Researcher: The target is a c-type cytochrome from Cystobacterineae.

Target sequence: MSRLLRWTAVLSCSAALALVGCGDDDDDGPGDGNEVACPPAGTALTEQNFGRPFLDAYCTRCHASTRTGAARNGAPPGLDWDQLAVVRANAARINEAAGAQADGSVNQEMPPNDPRPMDAERRNLAEWLACGAP

Starting minibinder: SRPEFEKLFEEILQQVRVGAAAARQSPEGKAEYKASLRRNIAELEAMGSDALYVRRLIAMLKAMLAQ

In silico complex, binder last:
Amino acid sequence: MSRLLRWTAVLSCSAALALVGCGDDDDDGPGDGNEVACPPAGTALTEQNFGRPFLDAYCTRCHASTRTGAARNGAPPGLDWDQLAVVRANAARINEAAGAQADGSVNQEMPPNDPRPMDAERRNLAEWLACGAP
Amino acid sequence: SRPEFEKLFEEILQQVRVGAAAARQSPEGKAEYKASLRRNIAELEAMGSDALYVRRLIAMLKAMLAQ
Repeated sequence: MSRLLRWTAVLSCSAALALVGCGDDDDDGPGDGNEVACPPAGTALTEQNFGRPFLDAYCTRCHASTRTGAARNGAPPGLDWDQLAVVRANAARINEAAGAQADGSVNQEMPPNDPRPMDAERRNLAEWLACGAP
Repeated sequence: SRPEFEKLFEEILQQVRVGAAAARQSPEGKAEYKASLRRNIAELEAMGSDALYVRRLIAMLKAMLAQ
């Protein structure tokens, strides 16, 4: 239950007064400007450790080049997440449908049926895609 | 429960991000990163859960450990 934090157990932090910005930014639309950026330190997420398992658990039951007609359950032709090159070419579309935004909110349009990803998996998807789907 | 596991999942991922960054900085950082992955895997396995979302996290950490 508690051993997960030994690596990061140094939590010596004075209360910091956040800079209170009374900004005039009327940024009330999620989307533009709220995209997840690849962290400067890079990502530990790869196709092997995350991307393929995620896509196969949630997406390729419909979004696969091996599925035709009704087996695609309405997935448009060519949107085939079993092919990494296609995933990379459609990274923004995938993230907008199933990933997350920079403020941590998740995009939940896909998949339309259970099983659905956890929010943390959607944030991983956003990070993996933003870093170029390595 | 799934909501409680989401919080644990996020905490583990934050440790992974910090640890992976440290691993790129030094051999000592890499050794500690791998030790942390092993500890997290062991604790998750000790839960004894058959839930798919737990098994996927374990598999992800094991794949990271192998890299």

Modeller: Every structure and binding effect here is computed, not measured.

Researcher: Is predicted binding stronger or weaker with the binder swap Q15W?

Modeller: Much weaker. Q15, on helix 1, rests against target L4, whereas tryptophan finds no lasting partner. Binder R56 gains contact with target A57, but binder M64 loses target A44. A bulky aromatic ring seems poorly suited here.

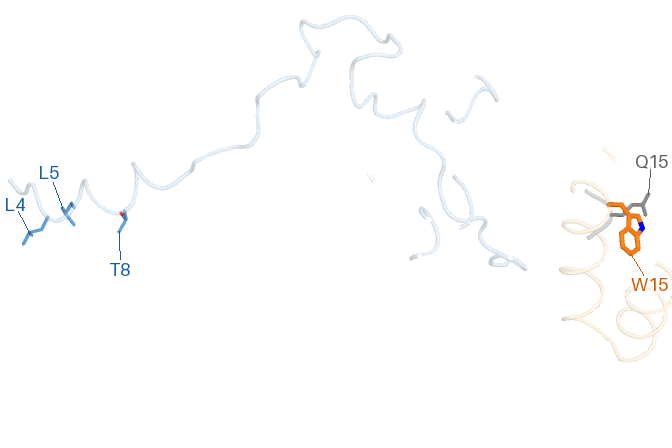
Q15W with target L4, L5 and T8, showing the old side chain in gray, the new one in orange and target residues in blue. In every panel, a dashed line is a polar contact in that particular model; the discussion ignores those that don't recur across predictions.

Researcher: Would the I12F mutant be preferred over the incumbent, our starting design?

Modeller: No, the incumbent is predicted to bind better. Neither residue at this helix 1 position steadily touches the target, yet binder R2 loses its hydrogen bond to target R116's backbone, and binder F5 and F9 lose target M118 and E121, respectively. The larger ring may disturb how the helix sits.

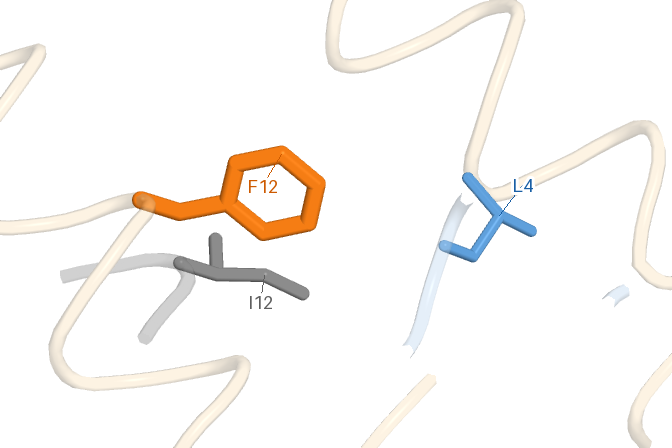
I12F with target L4.

Researcher: Does modelled binding drop with R56Y?

Modeller: Yes, sharply. R56, on helix 3, packs against and hydrogen-bonds to target Y58, and forms a salt bridge with target E121. The tyrosine mutant cannot be placed reliably, so its contacts are unknown. Its broad, rigid ring may fit badly.

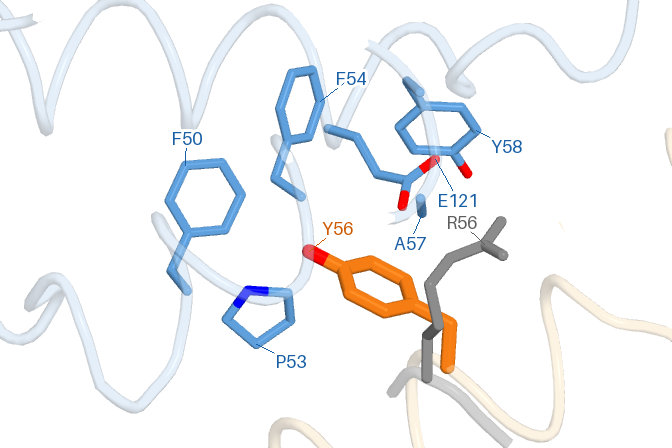
R56Y with target residues including P53, A57, Y58 and E121.

Researcher: Is Q15E expected to make binding stronger or weaker?

Modeller: Stronger, and it becomes the incumbent. Glutamate keeps the contact with target L4 and adds target R3 and W7. Binder N40 and E43 gain a hydrogen bond and a salt bridge, respectively, to R3, while binder R56 reaches target A57. A negative charge plausibly suits the surroundings of R3 better than glutamine or tryptophan does.

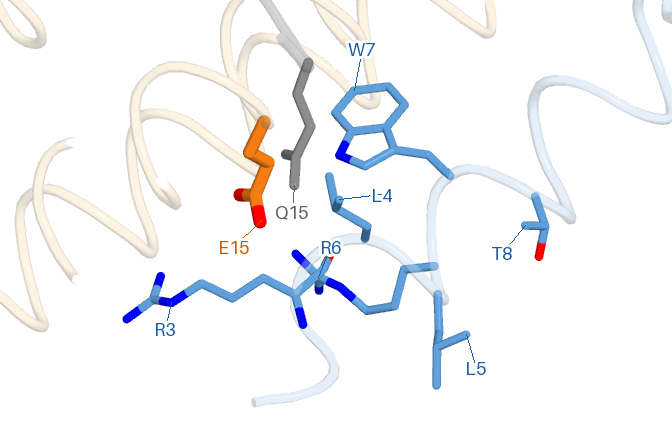
Q15E with target residues R3 through T8.

Researcher: Would R56S be favored over this incumbent?

Modeller: No, predicted binding is better with arginine. Serine gives up the packing against target A57 and Y58, the hydrogen bond to Y58 and the salt bridge to target E121, which it only grazes. It is probably too short to reach across.

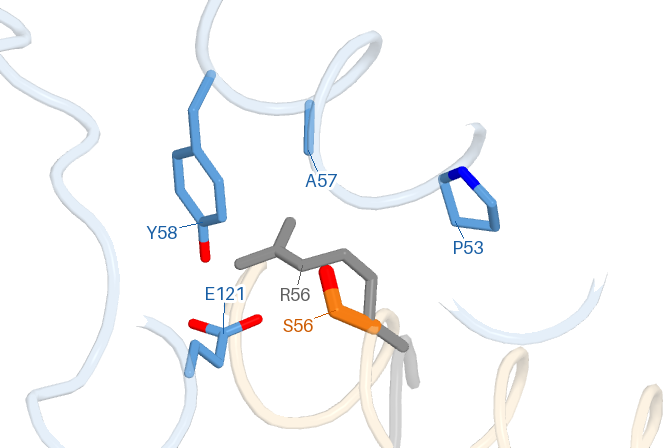
R56S with target P53, A57, Y58 and E121.

Researcher: Does E6K lower the computed binding?

Modeller: Yes, it drops. E6, on helix 1, lies against target M118 and D119 and hydrogen-bonds to the backbone of target D119 and A120. Lysine removes the like-charge pairing with D119 but keeps only the M118 contact, and binder R2 loses its own packing there. Accepting backbone hydrogen bonds, which lysine's side chain cannot do, seems to outweigh the repulsion.

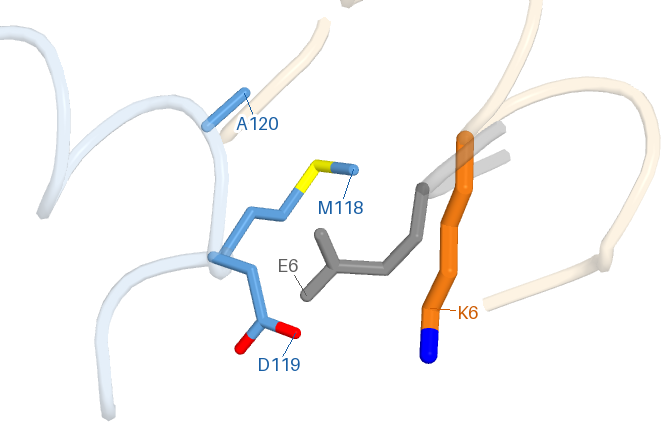
E6K with target M118, D119 and A120.

Researcher: Which word fits V18E, stronger or weaker?

Modeller: Weaker, by prediction. V18, on helix 1, sits against target W7. Glutamate holds no stable contact there, and binder E15 loses target R3. A charged group is probably a poor replacement for a nonpolar one beside the tryptophan ring.

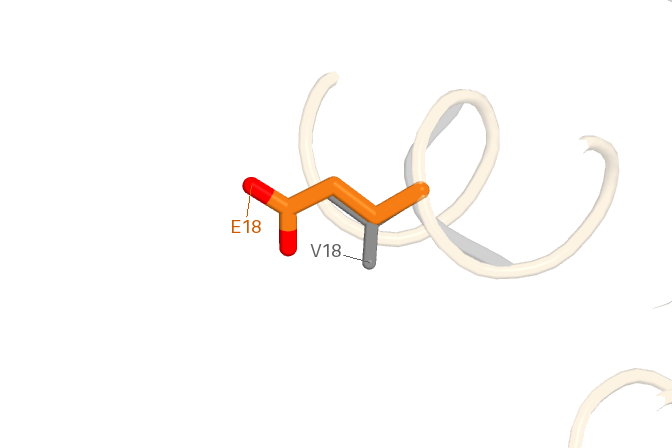
V18E, with the old binder overlaid on the new pose and no target residue near enough to draw.

Researcher: Would R17P engage the target better than the incumbent?

Modeller: No, the incumbent is expected to bind far better. R17 hydrogen-bonds to target N124 and forms a salt bridge with target E127, while proline makes no persistent contact. Lacking a backbone amide hydrogen, it may also distort helix 1.

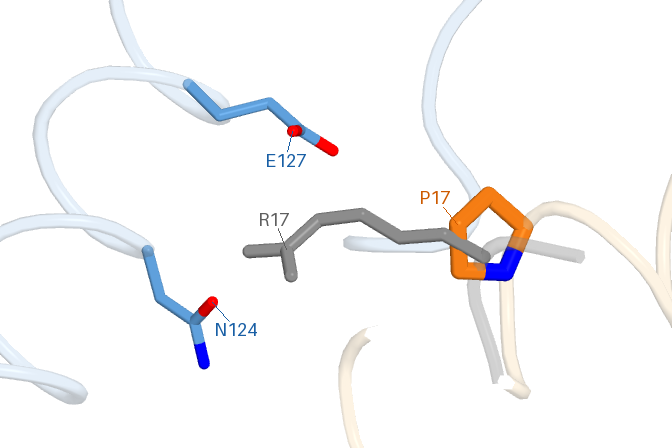
R17P with target N124 and E127.

Researcher: Judge M64R: does predicted binding fall?

Modeller: Yes, steeply. M64, on helix 3, nestles against target A44 and N49. With arginine the binding pose is too uncertain to describe. A plausible reading is that this uncharged patch accommodates methionine more easily than a large charged group.

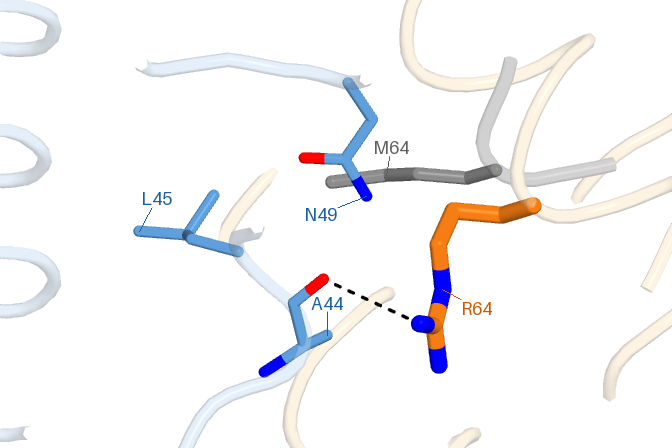
M64R with target A44, L45 and N49.

Researcher: Does R56L come out stronger or weaker?

Modeller: Stronger in the predictions, so it joins Q15E in the incumbent. Leucine forfeits the hydrogen bond to target Y58 and the salt bridge to target E121, but still packs against target A57 and Y58 and adds target P53. Binder L52 also gains target A57, Y58 and P115. Given the serine and tyrosine results, this patch appears to prefer a medium-sized aliphatic side chain.

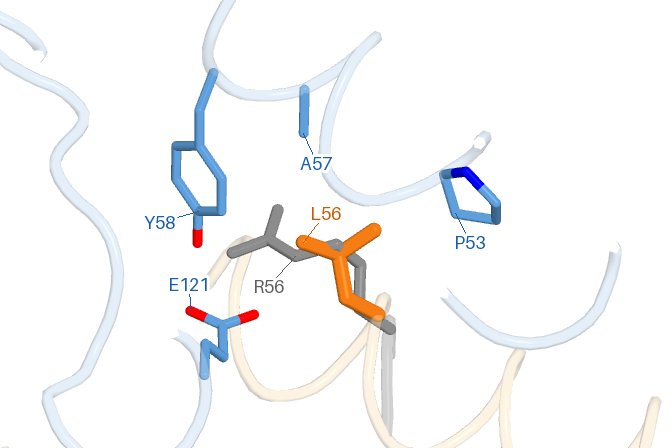
R56L with target P53, A57, Y58 and E121.

Researcher: Would M60Y be preferred over that incumbent?

Modeller: No, the incumbent has better modelled binding. M60, on helix 3, touches target N49 and F50; tyrosine keeps N49 but trades F50 for target L45. On helix 1, E6 loses its hydrogen bond to target A120, L13 its packing against target N124, and R17 its salt bridge to target E127. The ring may be shifting the binder.

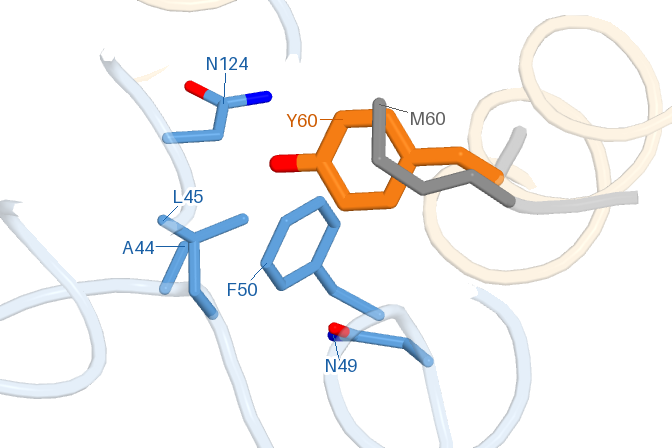
M60Y with target A44, L45, N49, F50 and N124.

Researcher: Does expected binding drop with L13M?

Modeller: No, it climbs, and the swap is carried forward with Q15E+R56L. Both side chains reach from helix 1 to target N124, so the contacts do not explain the gain. Flexible, unbranched methionine may simply fit more comfortably.

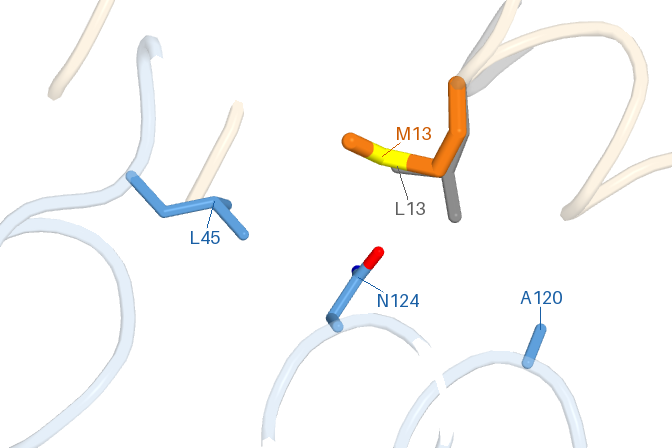
L13M with target L45, A120 and N124.

Researcher: Stronger or weaker for A20G?

Modeller: Neither; predicted binding is about equal, and the incumbent stays. A20, on helix 1, only brushes target A44, so little seems lost when glycine makes no steady contact. Binder E15 regains target W7, a contact that comes and goes between predictions.

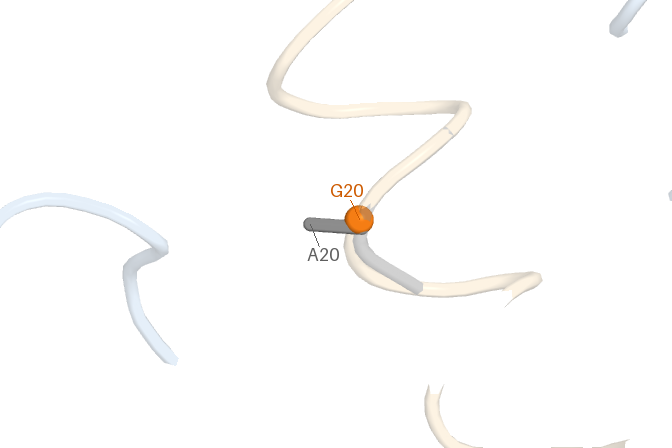
A20G, with the old binder overlaid on the new pose and no target residue near enough to draw.

Researcher: Would E10D be chosen over the incumbent?

Modeller: No; neither is predicted to bind better. On helix 1, the shorter aspartate loses glutamate's packing against target A120 but keeps the salt bridge to target R123, which may be what matters. Binder E11 also meets target R3, and binder E15 forms a salt bridge with it, without net benefit.

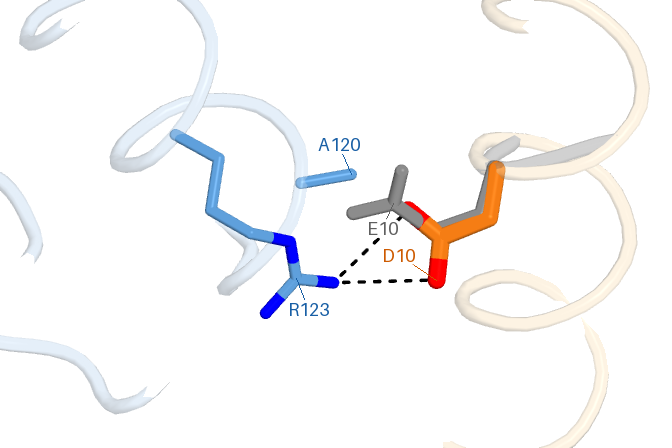
E10D with target A120 and R123, the old binder overlaid on the new pose.

Researcher: Does computed binding fall with E6D?

Modeller: No, it holds steady, leaving the incumbent in place. Aspartate preserves the packing against target M118 and D119 and the backbone hydrogen bonds to target D119 and A120, still close to D119's negative charge. Set beside E6K, this suggests the carboxylate matters more than its reach.

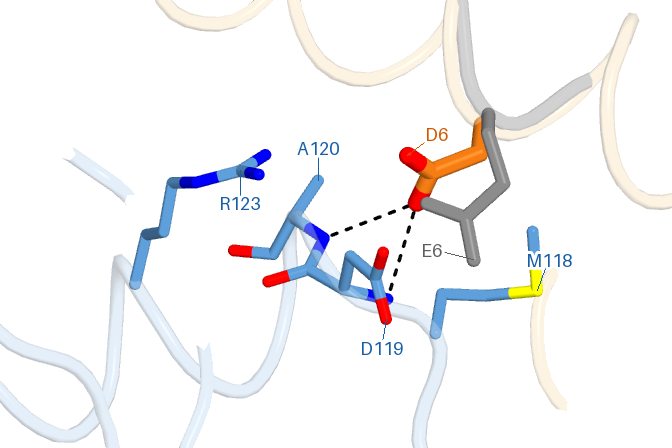
E6D with target M118, D119, A120 and R123, the old binder overlaid on the new pose.

Researcher: Is the Y53P mutant stronger or weaker?

Modeller: Neither; modelled binding is about the same, so tyrosine stays. Both residues contact target M118 from helix 3. Binder E11 and E15 gain contact with target R3, including a salt bridge from E15, while binder R2 loses its hydrogen bond to target R116. Proline may be tolerated because it sits near the helix's beginning.

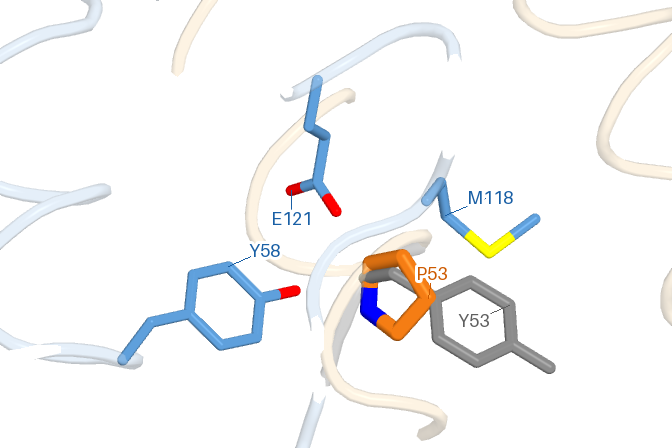
Y53P with target Y58, M118 and E121, the old binder overlaid on the new pose.

Researcher: Which design ranks highest overall?

Modeller: L13M+Q15E+R56L, which is predicted to bind far better than the start and has a confidently modelled interface.

Its sequence: SRPEFEKLFEEIMQEVRVGAAAARQSPEGKAEYKASLRRNIAELEAMGSDALYVRLLIAMLKAMLAQ

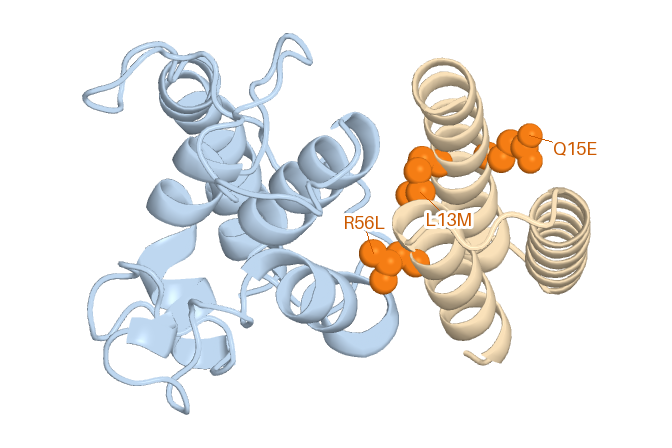
The final complex, with the target pale blue, the binder pale orange and the L13M+Q15E+R56L side chains as orange spheres.

Researcher: What does this target want from a binder?

Modeller: On helix 1, the predictions favor an acidic residue at 6 for the backbone of target D119 and A120, another at 10 for target R123, methionine at 13 against target N124, and arginine at 17 for target N124 and E127. Binder R2, F5 and F9 cover the target stretch from R116 to E121.

On helix 3, they favor aliphatic side chains: leucines at 52 and 56 around target A57 and Y58, and methionines at 60 and 64 around target N49. Glutamate at binder 15 and valine at 18 are also preferred, although their contacts near the target's N-terminus are absent from the final interface, making their role less certain.

The predictions argue against the aromatic swaps tried at binder 12, 15, 56 and 60, serine at 56, lysine at 6, proline at 17, glutamate at 18 and arginine at 64.